Target, a DUF4248 domain-containing protein from Flavobacterium: MNTQEMELQTLPYSVNKKKLTALYVASGMTERQIRDGINTIIADNRKLPSDKPVNVQNIWNCEFMEFVDTYGLPKGYKK

Starting binder, a nanobody (VHH): QVQLQESGGGLVQPGGSLRLSCAASGTTISDYNHGWYRQAPGKERELVASIFIGGSKIYAESVEGRFTISRDNVKNTLYLQMNSLKPEDTAMYYCRDGYHSSWGQGTQVTVSS

Here is the predicted structure of the unmutated complex.
Amino acid sequence: MNTQEMELQTLPYSVNKKKLTALYVASGMTERQIRDGINTIIADNRKLPSDKPVNVQNIWNCEFMEFVDTYGLPKGYKK
Amino acid sequence: QVQLQESGGGLVQPGGSLRLSCAASGTTISDYNHGWYRQAPGKERELVASIFIGGSKIYAESVEGRFTISRDNVKNTLYLQMNSLKPEDTAMYYCRDGYHSSWGQGTQVTVSS
Repeated sequence: MNTQEMELQTLPYSVNKKKLTALYVASGMTERQIRDGINTIIADNRKLPSDKPVNVQNIWNCEFMEFVDTYGLPKGYKK
Repeated sequence: QVQLQESGGGLVQPGGSLRLSCAASGTTISDYNHGWYRQAPGKERELVASIFIGGSKIYAESVEGRFTISRDNVKNTLYLQMNSLKPEDTAMYYCRDGYHSSWGQGTQVTVSS
């Protein structure tokens, strides 16, 4: 069996919450950590109330980039 | 060029408090997300706290309830108030400008009896 060497993949321009979770669970973050992080970023960016759930599934590119800047690139990816 | 200078580290007993400061130049701290990260010997650098443009804050689970990130936009300075310090908090602490990927020099925090 050959050694698994993986080329770095280019970071997608945008992701939804399902894709974000898949990227960062593979990097060792828990689903709760990912969800709390992206929801805080979305609420901050869109000025949503702090006392209500963040239910949107779409992530704007700037929100995704802010998540990447905060937590680092997901493993196996490059910009 | 962005320059970030941390200060306020030192030696403190368990249960003590410290306030870290990060003076910024070449950037406006209210324009981009900024955060505190730490690295203990033999460990990877980890997020401690981040503050976003709109003022929302994220904390690592291990420090939540004990640490508070804040900023003073007039002084262009980022702060980390650290209370109830534990030996596991011993690390070099760095501030970071997320957009420019700029790091300060670091300030050492040592929690020991």

The site is mostly helical. It combines the nonpolar surfaces of target Thr40, Ile41, Thr70 and Tyr71 with the acids Asp44, Glu66 and Asp69. The binder's CDR2 backbone hydrogen-bonds to target Asp44, while its framework residues Tyr37 and Leu47 meet the target around Thr70. Numbering is sequential along each chain.

All structures and outcomes here are computed, and none has been confirmed by experiment.

## Trial 1

Binder Phe52, in CDR2, rests against target Thr40, Ile41, Asp44 and Glu66. What does Phe52Arg do?

Prediction: The variant is far inferior by the score and cannot be placed reliably. Despite the nearby acids, this spot probably needs a hydrophobic side chain.

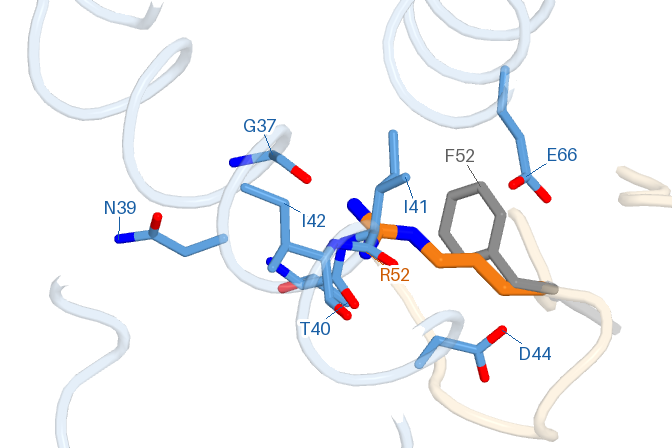
Phe52Arg overlaid on the baseline pose, with the old side chain gray, the new one orange and target residues, including Thr40, Ile41, Asp44 and Glu66, blue. Throughout, dashed lines are the polar contacts of just the one model drawn; the text goes by what most predictions agree on, which may be fewer bonds.

## Trial 2

Binder Ser56, in CDR2, hydrogen-bonds to target Asp44 through both backbone and side chain. How does Ser56Tyr fare?

Prediction: A much weaker binder is expected, with no clear pose. The ring may be too bulky so close to the target.

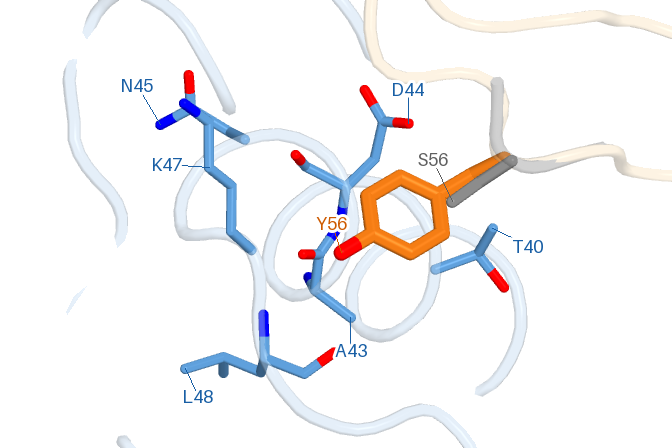
Ser56Tyr overlaid on the baseline pose near target Thr40, Asp44 and Lys47.

## Trial 3

What if Ser56Leu replaces the same serine beside target Asp44?

Prediction: The predicted loss is again large, and the placement uncertain. Both substitutions suggest that position 56 has little room.

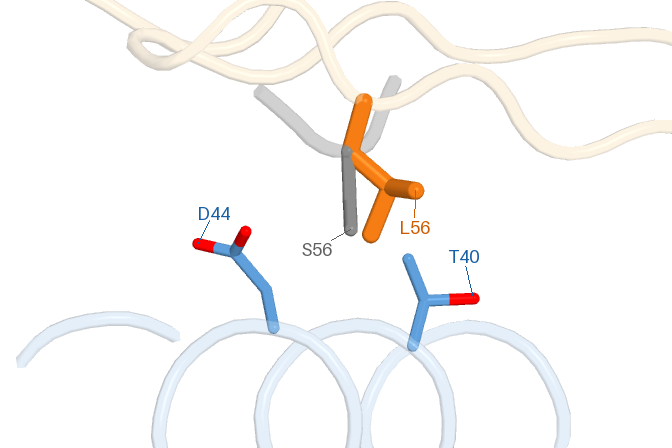
Ser56Leu with target Thr40 and Asp44.

## Trial 4

Binder Arg96, in CDR3, hydrogen-bonds to the backbone of target Asp69. What follows from Arg96Asp?

Prediction: The design is far inferior by the score and finds no dependable pose. Aspartate cannot donate that bond, and the acidic surface probably repels it.

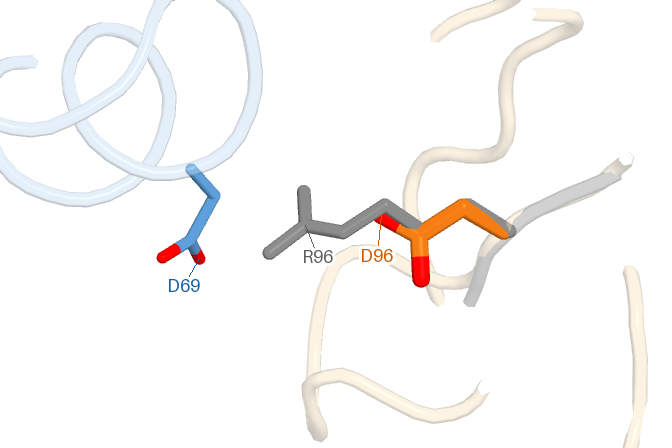
Arg96Asp overlaid on the baseline pose beside target Asp69.

## Trial 5

The backbone of binder Gly55, in CDR2, bonds to target Asp44. How does Gly55Lys compare?

Prediction: It is expected to be a weaker binder. The backbone bond survives, but lysine adds no contact, and the turn may prefer glycine's flexibility.

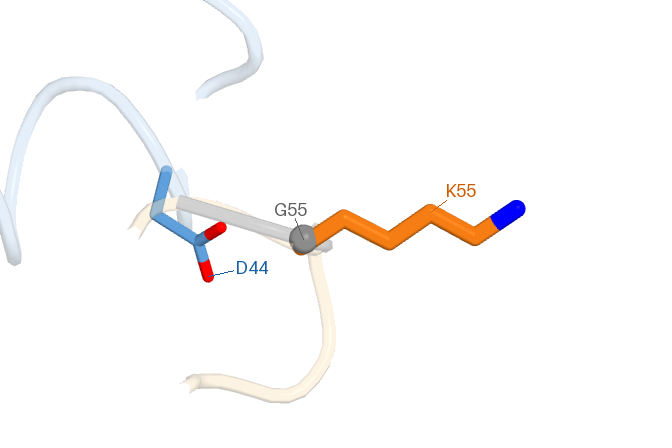
Gly55Lys with target Asp44.

## Trial 6

In the binder's CDR2, Ser50 grazes target Thr70 and Gly55 bonds to target Asp44. In CDR3, Gly98 brushes target Asp69 and Tyr99 has no steady contact. What does Ser50Asn/Gly55Asp/Gly98Tyr/Tyr99Asn do?

Prediction: A large predicted loss follows, leaving the pose unresolved. A new acid near target Asp44 could contribute, but the four effects cannot be separated.

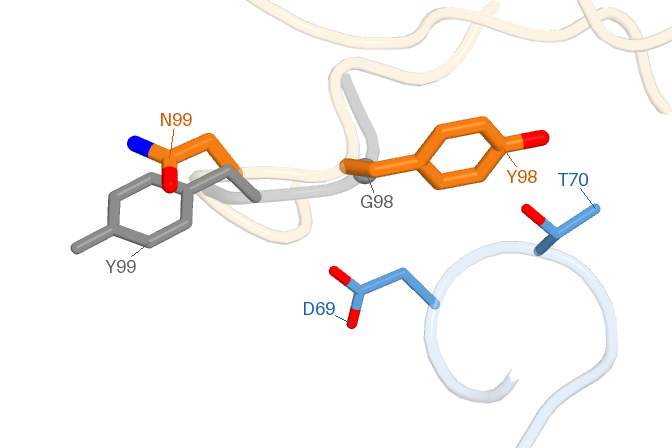
Gly98Tyr/Tyr99Asn overlaid on the baseline pose near target Asp69 and Thr70.

## Trial 7

Binder Ile58, in CDR2, lies against target Gly37 and Thr40. What is the effect of Ile58Trp?

Prediction: Binding is expected to be much weaker, and no reliable arrangement emerges. The indole is probably too large to fit against the helix.

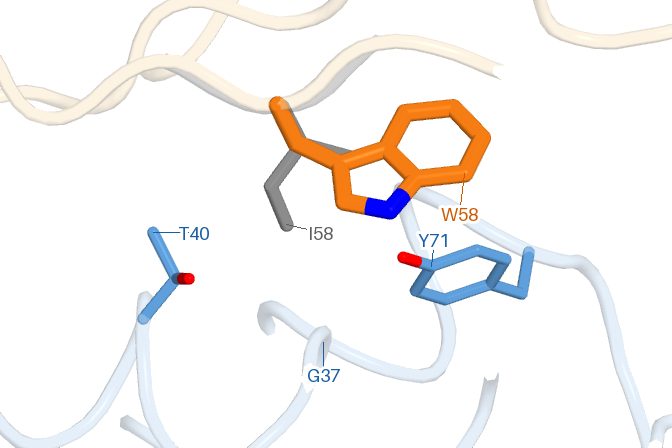
Ile58Trp overlaid on the baseline pose near target Gly37, Thr40 and Tyr71.

## Trial 8

Binder Ser50 makes only glancing contact with target Thr70. How does Ser50Asp fare?

Prediction: It is far inferior by the score, with no trustworthy placement. Even a lightly engaged position may be too enclosed for an unpaired charge.

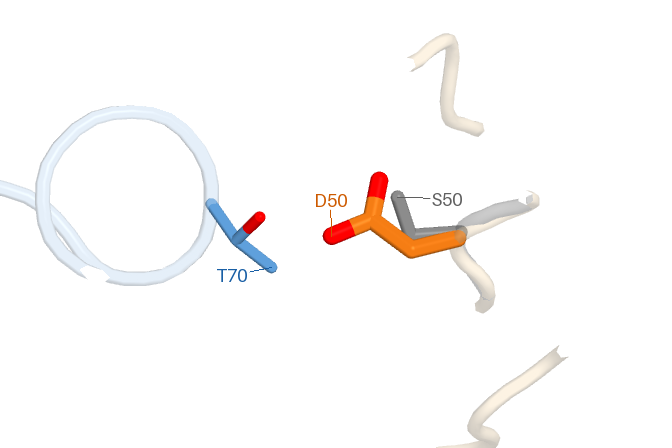
Ser50Asp overlaid on the baseline pose beside target Thr70.

## Trial 9

What does Phe52Val do where the binder's ring meets target Thr40, Ile41, Asp44 and Glu66?

Prediction: The result is a large predicted loss and an uncertain pose. Valine is hydrophobic, but perhaps too short or the wrong shape to span this patch.

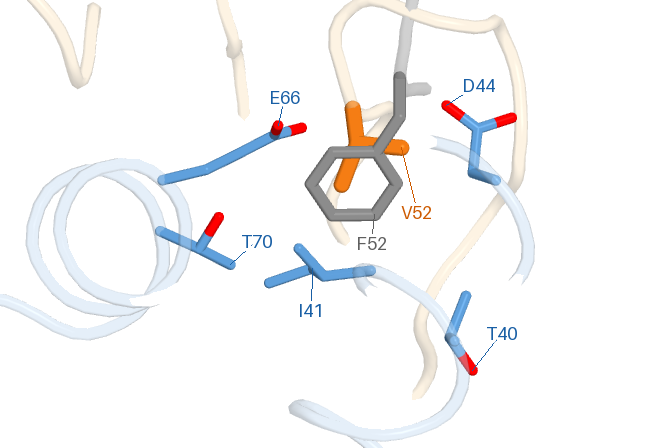
Phe52Val with target Thr40, Ile41, Asp44 and Glu66.

## Trial 10

Binder Asn33, in CDR1, touches target Glu66. What happens with Asn33Thr?

Prediction: It is superior by the score and becomes the baseline. Thr33 hydrogen-bonds to target Glu66, as does the backbone of binder Ile53, while binder Ile58 shifts from target Gly37 and Thr40 to Asp36. Better hydrogen bonding to the glutamate likely explains the gain.

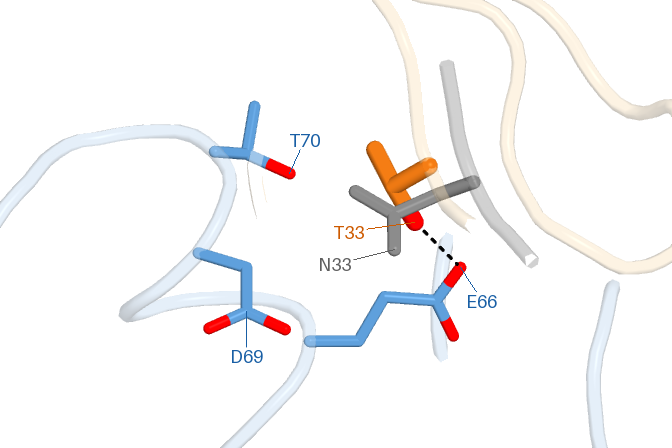
Asn33Thr with target Glu66, Asp69 and Thr70.

## Trial 11

Binder Ile58 now sits against target Asp36. How does Ile58Phe compare?

Prediction: A much weaker binder is expected. The ring reaches target Asp36, Gly37 and Tyr71, so the contacts alone do not explain the loss. As with tryptophan, aromatic bulk may strain the fit.

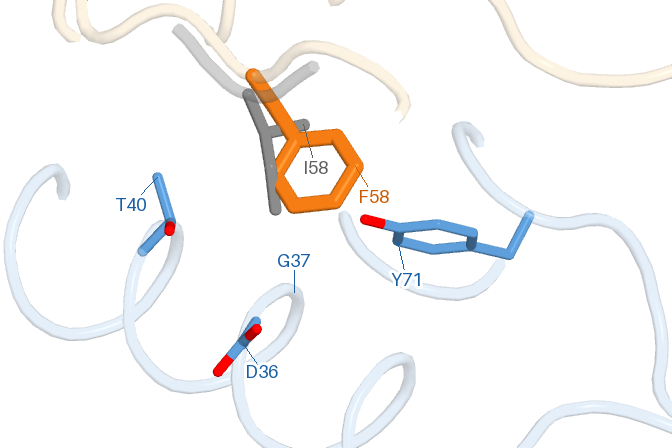
Ile58Phe with target Asp36, Gly37, Thr40 and Tyr71.

## Trial 12

Binder Thr33 hydrogen-bonds to target Glu66. What does Thr33Glu do?

Prediction: It brings a large predicted loss, without a settled pose. Two neighboring carboxylates probably repel each other.

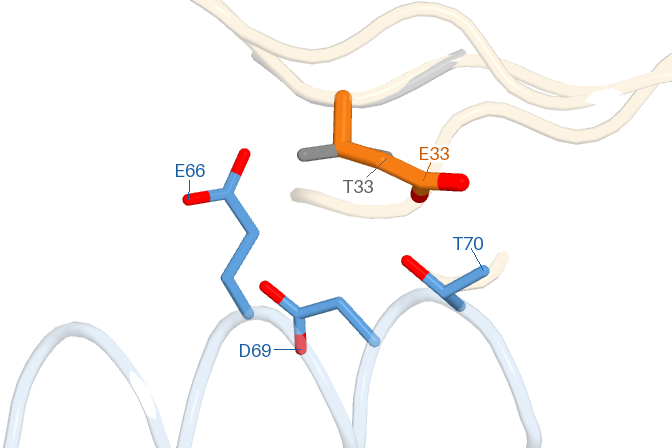
Thr33Glu overlaid on the baseline pose near target Glu66, Asp69 and Thr70.

## Trial 13

Binder Ile53, in CDR2, leans on target Glu66 and bonds to it through the backbone. What follows from Ile53Lys?

Prediction: The score is about level, and the baseline keeps isoleucine. Lysine gives up the contacts with target Glu66 and only skims Asp44, suggesting that those contacts are dispensable.

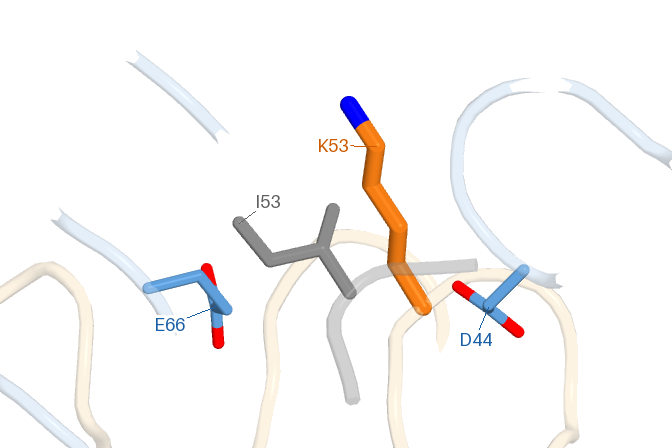
Ile53Lys with target Asp44 and Glu66.

## Trial 14

Binder Thr33 bonds to target Glu66, while its CDR1 neighbor His34 has no steady contact. The backbone of binder Gly54 bonds to target Asp44, and binder Gly98 brushes target Asp69. How does Thr33Asn/His34Met/Gly54Leu/Gly98Asn fare?

Prediction: The combination is far inferior by the score, and its pose is unclear. Reverting Thr33 plausibly costs something, though the other mutations may share the blame.

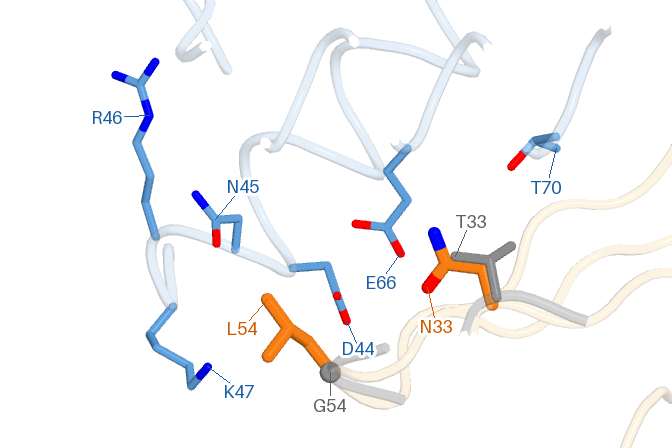
Thr33Asn/Gly54Leu overlaid on the baseline pose near target Asp44, Lys47 and Glu66.

## Trial 15

Binder Gly98 lies just within reach of target Asp69. What is the effect of Gly98Pro?

Prediction: Weaker binding is expected. Proline presses against target Asp69, but binder Ile53 loses target Glu66 and binder Ile58 loses target Asp36. A stiffer CDR3 may shift how the whole binder sits.

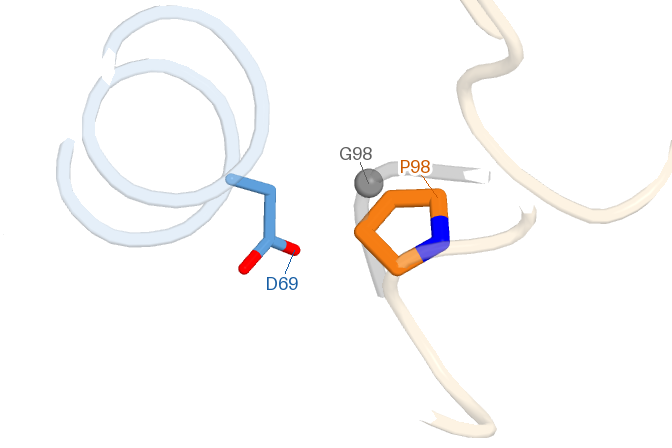
Gly98Pro with target Asp69.

## Trial 16

Binder His34 has no steady contact, while binder Phe52 covers target Thr40, Ile41, Asp44, Glu66 and Thr70. Binder Gly54 and Ser56 bond to target Asp44. What does His34Met/Phe52Leu/Gly54Arg/Ser56Gly do?

Prediction: A predicted gain makes this the baseline. Leu52 keeps the ring's contacts except target Thr70, positions 54 and 56 keep their backbone bonds, and Met34 stays off the interface. Arg54 lies along target Asp44, Asn45 and Lys47, despite the lysine's like charge, and binder Ile58 moves to target Thr40 and Tyr71. The added packing may help, but no single mutation can be credited.

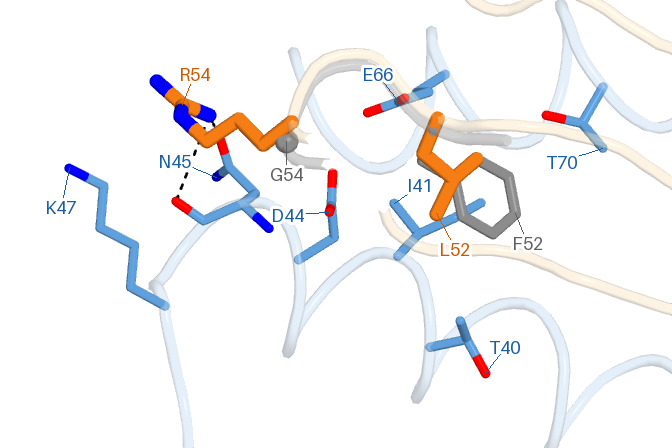
Phe52Leu/Gly54Arg with target Thr40, Ile41, Asp44, Asn45, Lys47 and Glu66.

## Trial 17

Binder Gly98 still only grazes target Asp69. How does Gly98Asn fare alone?

Prediction: Little changes by the score, so glycine stays. Asparagine contacts target Asp69 and hydrogen-bonds to Thr70, and binder Glu61 reaches target Arg32 and Gln33. Binder Leu52 and Ile53 lose target Glu66, however, which may cancel the benefit.

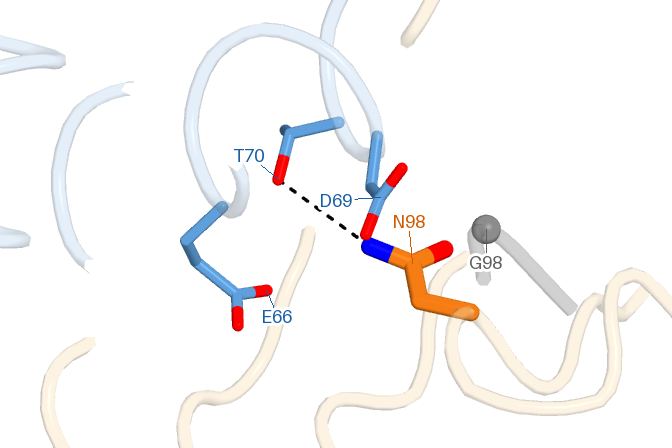
Gly98Asn with target Glu66, Asp69 and Thr70.

## Trial 18

Binder Leu52 fits against target Thr40, Ile41, Asp44 and Glu66. What happens with Leu52Ile?

Prediction: The isomer is far inferior by the score. It no longer reaches target Glu66, and binder Ile58 loses target Tyr71. Together with valine, this suggests that branching next to the backbone suits the position poorly.

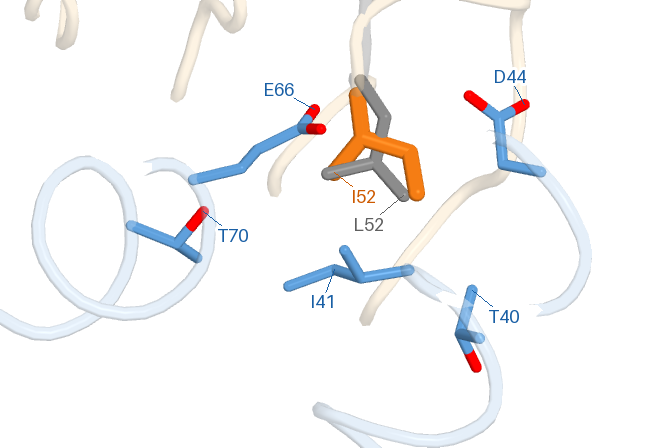
Leu52Ile with target Thr40, Ile41, Asp44 and Glu66.

## What the target wants

The best design comes from trial 16 and carries Asn33Thr/His34Met/Phe52Leu/Gly54Arg/Ser56Gly. Its interface is modelled with confidence, and it is expected to be a much stronger binder than the start.

Final sequence: QVQLQESGGGLVQPGGSLRLSCAASGTTISDYTMGWYRQAPGKERELVASILIRGGKIYAESVEGRFTISRDNVKNTLYLQMNSLKPEDTAMYYCRDGYHSSWGQGTQVTVSS

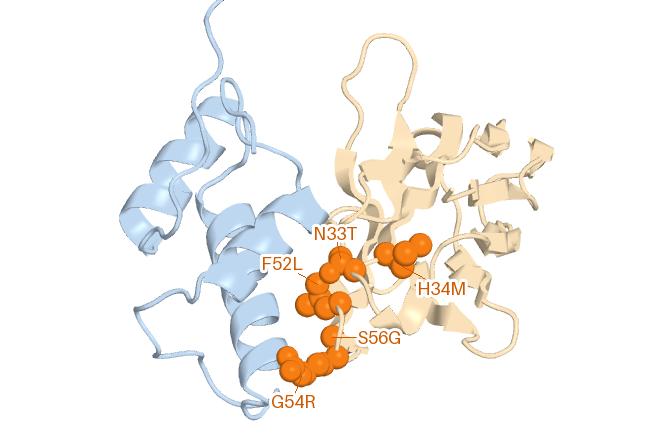
The final complex, with the target pale blue, the binder pale orange and the mutated side chains as orange spheres.

The predictions favor meeting the target's acids with hydrogen-bond donors: the binder's CDR2 backbone for target Asp44, and threonine at binder position 33 for target Glu66. Binder Arg96 and Tyr37 bond to the backbone of target Asp69 and Thr70, respectively. Binder Leu47 rests on target Tyr71, and binder Glu61 forms a salt bridge with target Arg32, though positions 37, 47 and 61 are untested.

For the binder's nonpolar contacts around target Thr40 and Ile41, the predictions favor leucine or phenylalanine at 52 and isoleucine at 58. In the turn between them, they favor glycine at 55 and a small residue at 56, while 54 can accommodate arginine.

They disfavor arginine or beta-branched side chains at binder position 52, bulk at 56, aromatic rings at 58, proline at 98, and acids at 33, 50 or 96, which face an already acidic site.